# Nanobody mutations against a DUF1320 protein

The target is a DUF1320 domain-containing protein from Burkholderiales.

Target sequence: MPYVDQAALERRYGIEEVAQRLSMLPAGGLGDIVRDATSMIDGYLASKYALPLAQVPEALVGYACAIARYKLLGDAVTENARAQYVDAVSWLRDVAAGRVVLQQVAPVPGNSPDTVVMLAPTERLFGRSGRP

Starting nanobody, numbered sequentially: QVQLVESGGGLVQPGGSLRLSCAASGIILSRYSAGWYRQAPGKQRELVARSFFGGRLLYADSVKGRFTISRDNDKSTVYLQMNSLKPEDTAVYYCNIIGFDPSSDELDESWGQGTQVTVSS

Predicted starting complex, target first:
């Protein structure tokens, strides 16, 4: 599941910038950029989280847009776009290392615990108490 | 090469304040994203605050309104002002920088050695 699409890029960077860059791409170029950004992000998340995420944080969408924009600009990359890319990667490294913890919403509050445990990355297979 | 030296830690009572400094040598700090992290015994190192390359600031929810990250690029120093300190803020605090050299395809990341902050009555 991609974290970024054309609409997200347009909301953050404007329709004109996105349209200009899309017109310079080969056929399927935006799709490739979106897949590359998604694969990169999934690579950072996979060590700590089951994918796809149950809840995608809004911050992650913003970082995915920064990554995609960096790739979209190519040789026209600006200092601003490079800065946002570095910030996105630094945040993803924090998530991969556990220095930032993403909140994953439990699906059914107040029901049997066997239903909700699937979301936690440290979850036990069988609702056992206290096991390290 | 890059060296990061934290200072300003110590023992303080709840409600007190400390200001941490991270002196960064061997870099042009304005080209780097910088942050403060902390690690309590037996816990994972966690993000406290980050001053992003583009100027945006990010804080952990647990410190919002109490801590302020800032930097002085001329002095190559990153600061963390910690107010209204609580016992749960007790940890070793680490400075981190990350940057991207335009002539290189690699990100350059460095950590300091840490400074102990202890909040105890």
């Amino acid at each position: 599941m991609p974290y970024v699409d054309q609409a997200a890029l347009e909301r953050r960077y404007g329709i004109e910038e996105v349209a200009q860059r899309l017109s310079m791409l080969p056929a399927g170029g935006l799709g490739d950029i979106v897949r590359d950004a998604t694969s990169m992000i999934d690579g950072y998340l996979a060590s700590k989280y089951a994918l796809p995420l149950a809840q995608v944080p809004e911050a992650l969408v913003g970082y995915a847009c920064a990554i995609a924009r960096y790739k979209l600009l190519g040789d026209a990359v600006t200092e601003n776009a490079r800065a946002q890319y570095v910030d996105a990667v630094s945040w993803l490294r924090d998530v991969a290392a556990g220095r930032v913890v993403l909140q994953q919403v439990a699906p059914v509050p107040g029901n049997s615990p066997d239903t909700v445990v699937m979301l936690a990355p440290t979850e036990r297979l069988f609702g056992r108490s206290g096991r390290p | 090469q890059v060296q990061l030296v934290e200072s300003g830690g110590g023992l303080v009572q709840p409600g007190g304040s400390l200001r941490l400094s991270c002196a960064a040598s061997g870099i042009i700090l304005s080209r780097y994203s910088a942050g403060w992290y902390r690690q309590a015994p037996g816990k994972q190192r966690e993000l406290v605050a980050r001053s992003f390359f583009g100027g945006r600031l990010l804080y952990a929810d647990s410190v919002k309104g109490r801590f302020t990250i800032s930097r002085d690029n001329d002095k190559s120093t990153v600061y963390l002002q910690m107010n209204s300190l609580k016992p749960e803020d007790t940890a070793v605090y680490y400075c981190n920088i990350i940057g991207f050299d335009p002539s290189s395809d690699e990100l350059d990341e460095s950590w300091g050695q840490g400074t102990q902050v202890t909040v105890s009555s």

All structures and changes in binding described here come from computation, not experiment.

Trial 1. I98->F, in CDR3 of the starting nanobody, increases predicted affinity. Isoleucine lies against V86, S90 and R93 on a target helix, and phenylalanine keeps these contacts while also reaching V89. The pose adjusts, giving binder G54 a backbone hydrogen bond to target D87. The larger ring probably covers this partly nonpolar surface more fully. This design becomes the reference, the best so far, on which further mutations are made and judged.

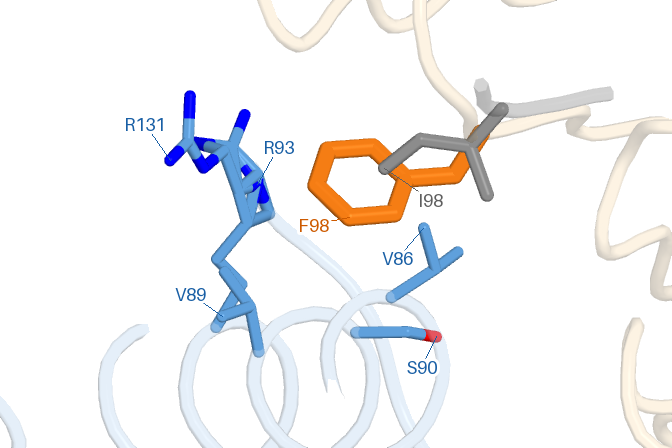
I98->F, with the old side chain in gray, the new one in orange, and target V86, V89, S90 and R93 in blue. Here and below, any dashes link polar atoms that lie close in one sampled model; the discussion ignores those that don't recur across predictions.

Trial 2. With F98->Q, the modelled interaction gets much weaker. Glutamine hydrogen-bonds to target S90 but gives up V86, V89 and R93. The salt bridges from binder D105 to target R82 and from binder E109 to target R93 also disappear. A new polar bond seems a poor exchange for the ring's broad contact.

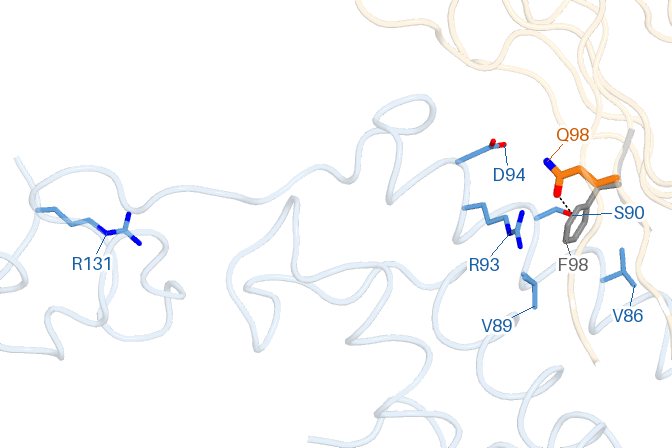
F98->Q among target V86, V89, S90, R93 and D94.

Trial 3. L58->I, in CDR2, leaves predicted affinity about the same. Leucine has no consistent partner, and isoleucine only grazes target W91 and L125. The position appears too peripheral for a change in branching to matter, and the reference keeps L58.

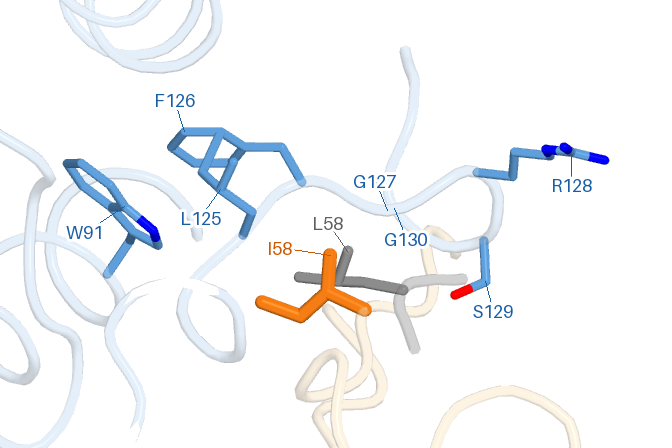
L58->I near target W91 and the stretch from L125 to G130.

Trial 4. R31->V, in CDR1, is predicted to be harmless but brings no gain, so it is not kept. Arginine forms a salt bridge with target E79, whereas valine makes no lasting contact. That bridge may be worth little, as is common when water competes for both charges.

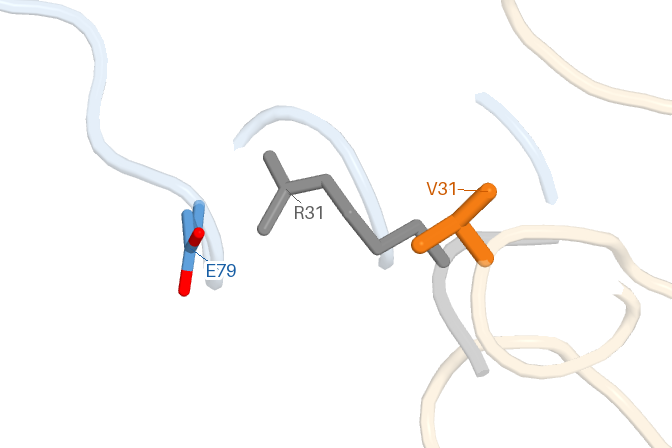
R31->V shown with target E79.

Trial 5. R50->Y, in CDR2, is expected to hurt badly. Tyrosine preserves arginine's hydrogen bond to target S90 and also rests against that residue, so the contacts do not readily explain the loss. One possibility is that a flexible, positive side chain suits a surface bearing the target's acidic D87 and D94.

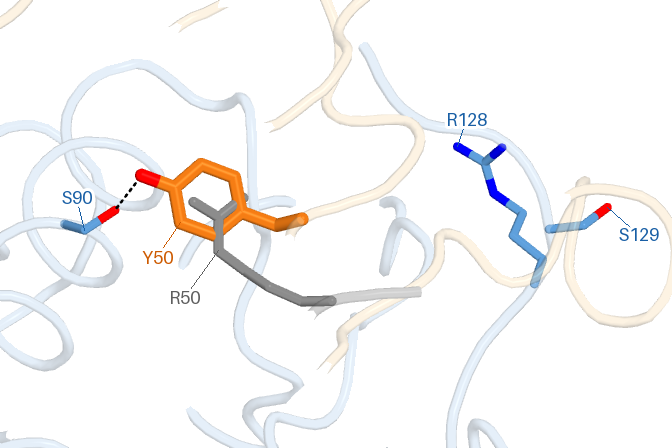
R50->Y beside target S90, R128 and S129.

Trial 6. D105->K, in CDR3, makes no appreciable difference to the modelled interaction. Aspartate's salt bridge to target R82 is lost, and lysine finds no regular partner. Since even a reversed charge is tolerated, the pairing looks dispensable. The reference stays as it is.

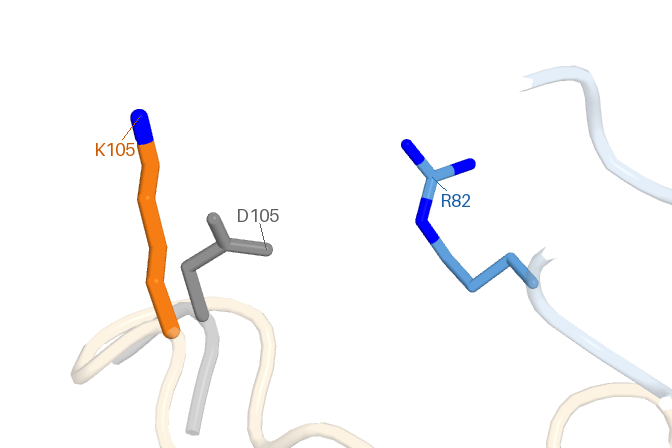
D105->K shown with target R82.

Trial 7. Predicted affinity decreases with F98->H. Histidine contacts and hydrogen-bonds to target S90, but loses phenylalanine's hold on V86, V89 and R93. Binder G54 also loses its backbone bond to target D87. A ring alone is apparently not enough when it is smaller and more polar.

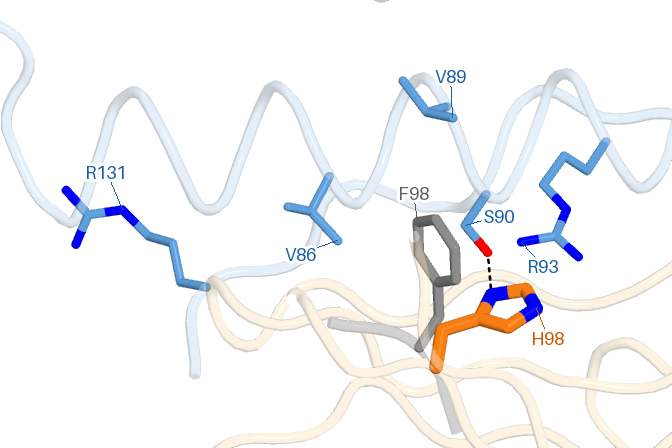
F98->H among target V86, V89, S90 and R93.

Trial 8. F98->S is predicted to be very harmful. Serine offers only a hydrogen bond to target S90 in place of the ring's contacts along the helix. Binder L107 picks up target V86 and R93 without making good the loss. Together with glutamine and histidine, this suggests that position 98 needs nonpolar bulk.

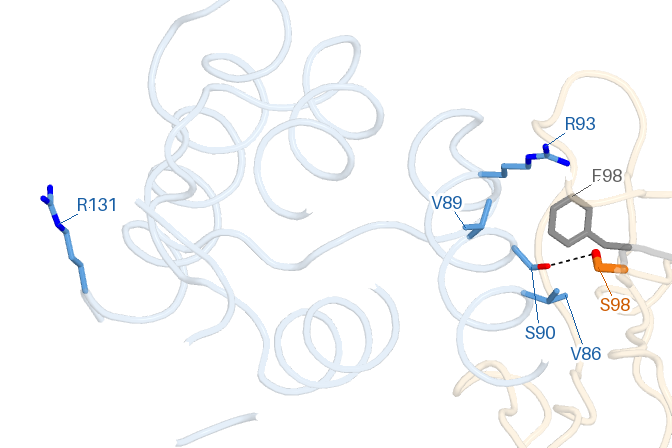
F98->S with target V86, V89, S90 and R93.

Trial 9. F53->L, in CDR2, makes the modelled interaction stronger. Both residues sit against target A83 and V86 and form a backbone hydrogen bond to D87, so the contacts leave the gain unexplained. The smaller leucine may simply fit more comfortably as the pose adjusts. The mutation is carried forward, and the reference now holds I98->F + F53->L.

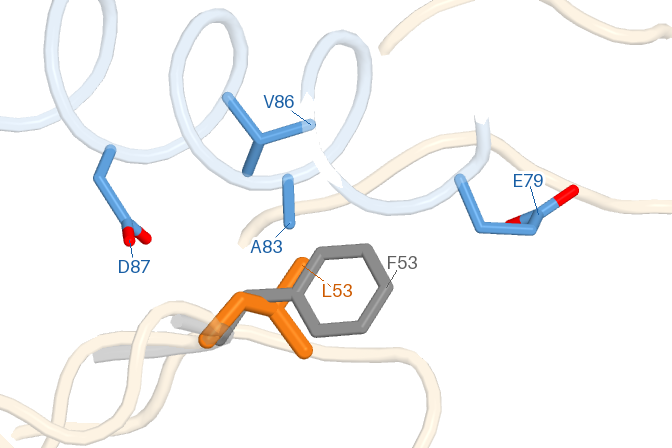
F53->L beside target E79, A83, V86 and D87.

Trial 10. S33->E, in CDR1, sharply decreases predicted affinity. Serine only brushes target V86, D87 and S90. Glutamate gains a hydrogen bond to S90 but brings its negative charge close to D87. Repulsion is the likely cause, perhaps with crowding, and a new salt bridge between binder R50 and target D94 does not compensate.

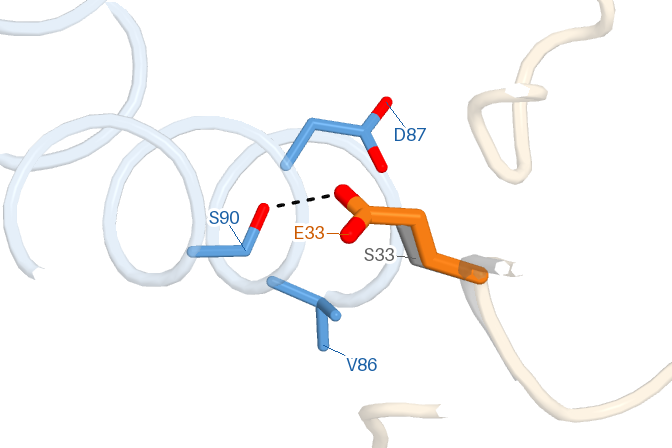
S33->E next to target V86, D87 and S90.

Trial 11. L107->I, in CDR3, is expected neither to help nor to hurt. The side chain trades target V89 for R93, while binder F100 takes up the V89 contact. Binder P102 also meets target Y70, but salt bridges to target R82 and R99 are lost. These gains and losses may roughly cancel, and L107 stays.

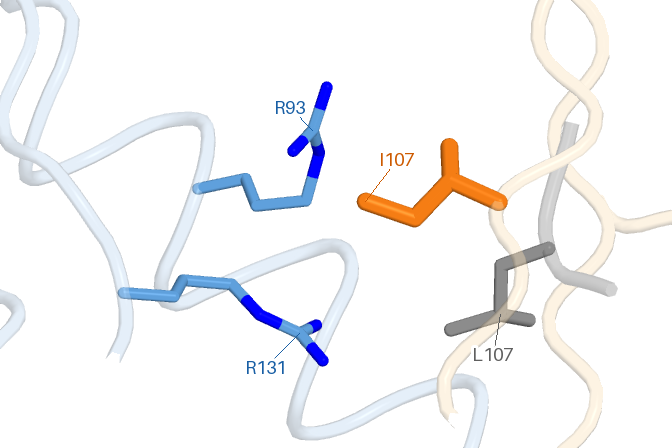
L107->I near target R93 and R131, with the old binder laid onto the new pose.

Trial 12. The modelled interaction gets weaker with F52->W, in CDR2. Tryptophan retains phenylalanine's contact with target D87 and adds one with W91, which does not account for a decline. The pose moves, so accommodating the bulkier ring may cost more than the added contact returns.

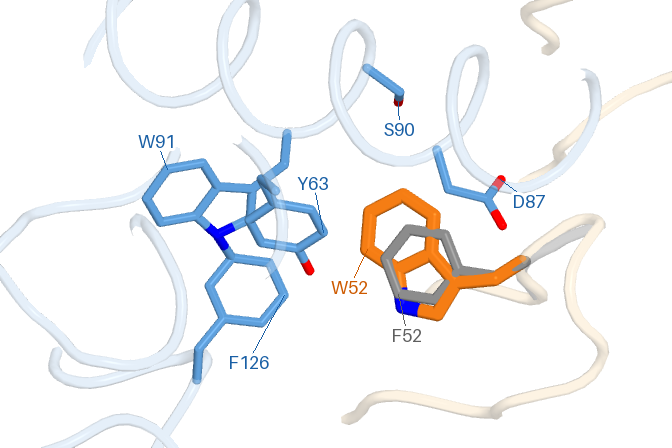
F52->W among target Y63, D87, S90 and W91, with the old binder overlaid on the new pose.

Trial 13. R56->H, in CDR2, is predicted to be neutral. Arginine has no stable target contact in the current reference, while histidine hydrogen-bonds to target Y63. The new bond may do little more than replace bonds to water, and the mutation is not adopted.

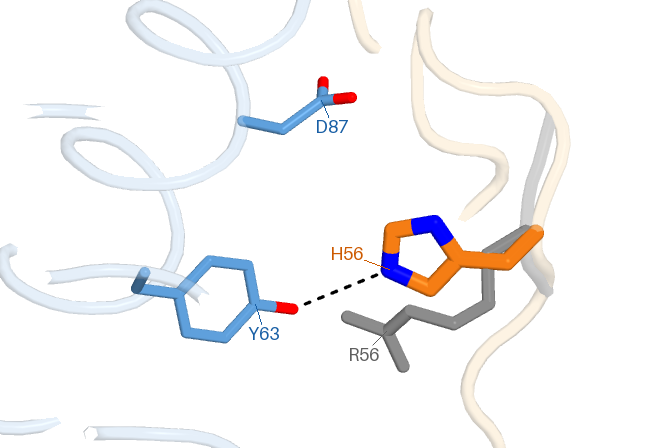
R56->H near target Y63 and D87, with the old binder placed on the new pose.

Trial 14. R50->D brings a large decrease in predicted affinity. In the reference, arginine only lightly contacts target S90 and D94. With aspartate, the nanobody adopts a different pose, in which position 50 meets target R35. A negative charge is plausibly unwelcome beside the acidic residues of the original site.

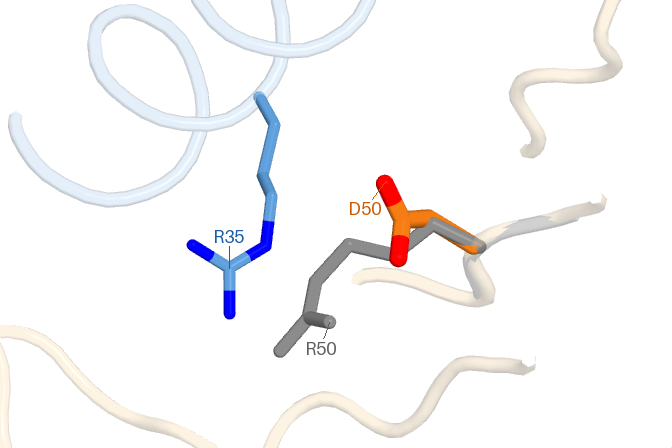
R50->D with target R35, the old binder superimposed on the new pose.

Trial 15. Predicted affinity holds steady with D105->N. Asparagine replaces the salt bridge to target R82 with a hydrogen bond. As with lysine, the result suggests that a negative charge is optional here, and the reference is unchanged.

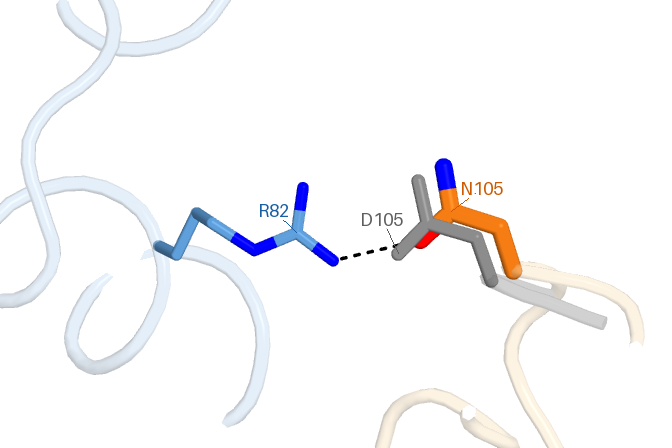
D105->N beside target R82.

Trial 16. R50->F is expected to hurt severely. Phenylalanine leans on target S90, which arginine only skims, and binder F52 gains target W91, so the contacts give no clear cause. Tyrosine, aspartate and phenylalanine all remove a long, positive side chain, which suggests that arginine contributes more than its light contacts imply.

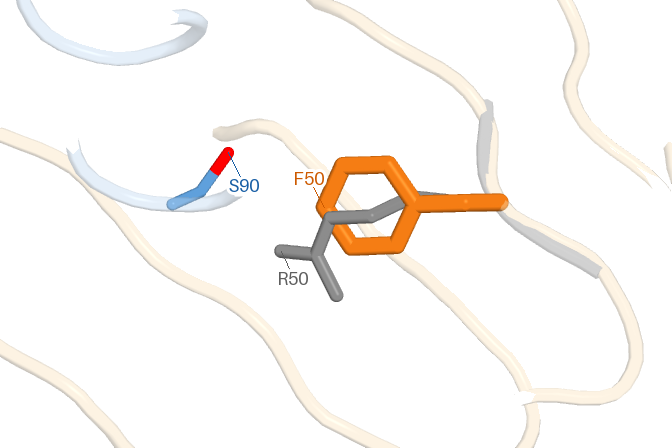
R50->F beside target S90, with the old binder laid onto the new pose.

The best design overall carries I98->F + F53->L. Its predicted affinity is far higher than that of the starting nanobody, and its interface is modelled with confidence.

Final sequence: QVQLVESGGGLVQPGGSLRLSCAASGIILSRYSAGWYRQAPGKQRELVARSFLGGRLLYADSVKGRFTISRDNDKSTVYLQMNSLKPEDTAVYYCNIFGFDPSSDELDESWGQGTQVTVSS

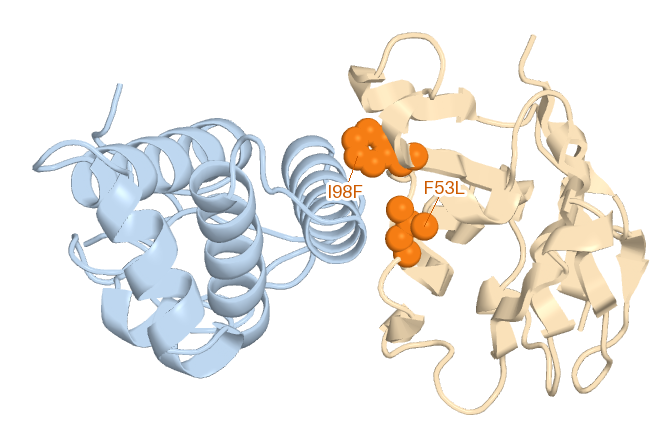
The final complex, with the target in pale blue, the binder in pale orange and the side chains from I98->F + F53->L as orange spheres.

The predictions favor a binder that covers the target helix from R82 to R93 with well-fitted nonpolar side chains. Binder position 98 does best with phenylalanine, which spans target V86, V89, S90 and R93, while binder F100 and L107 add neighboring contacts. Larger is not always better: leucine is preferred to phenylalanine at binder position 53, and phenylalanine to tryptophan at 52. Position 50 favors arginine over every replacement tried.

Around this core, the backbones of binder L53 and G54 hydrogen-bond to target D87. The nanobody's framework residues Y37, Q44, R45, L47 and W111 engage the target from D94 to V100, and binder E109 pairs with target R93 and R99, although no trial mutates these framework positions or E109.

The models argue against polar side chains at binder position 98, aromatic or acidic ones at 50, and glutamate at 33, close to target D87. Binder positions 31, 56, 58, 105 and 107 tolerate the mutations tried without benefiting. An added hydrogen bond is no assurance of higher predicted affinity here, especially when it comes at the expense of nonpolar contact with the helix.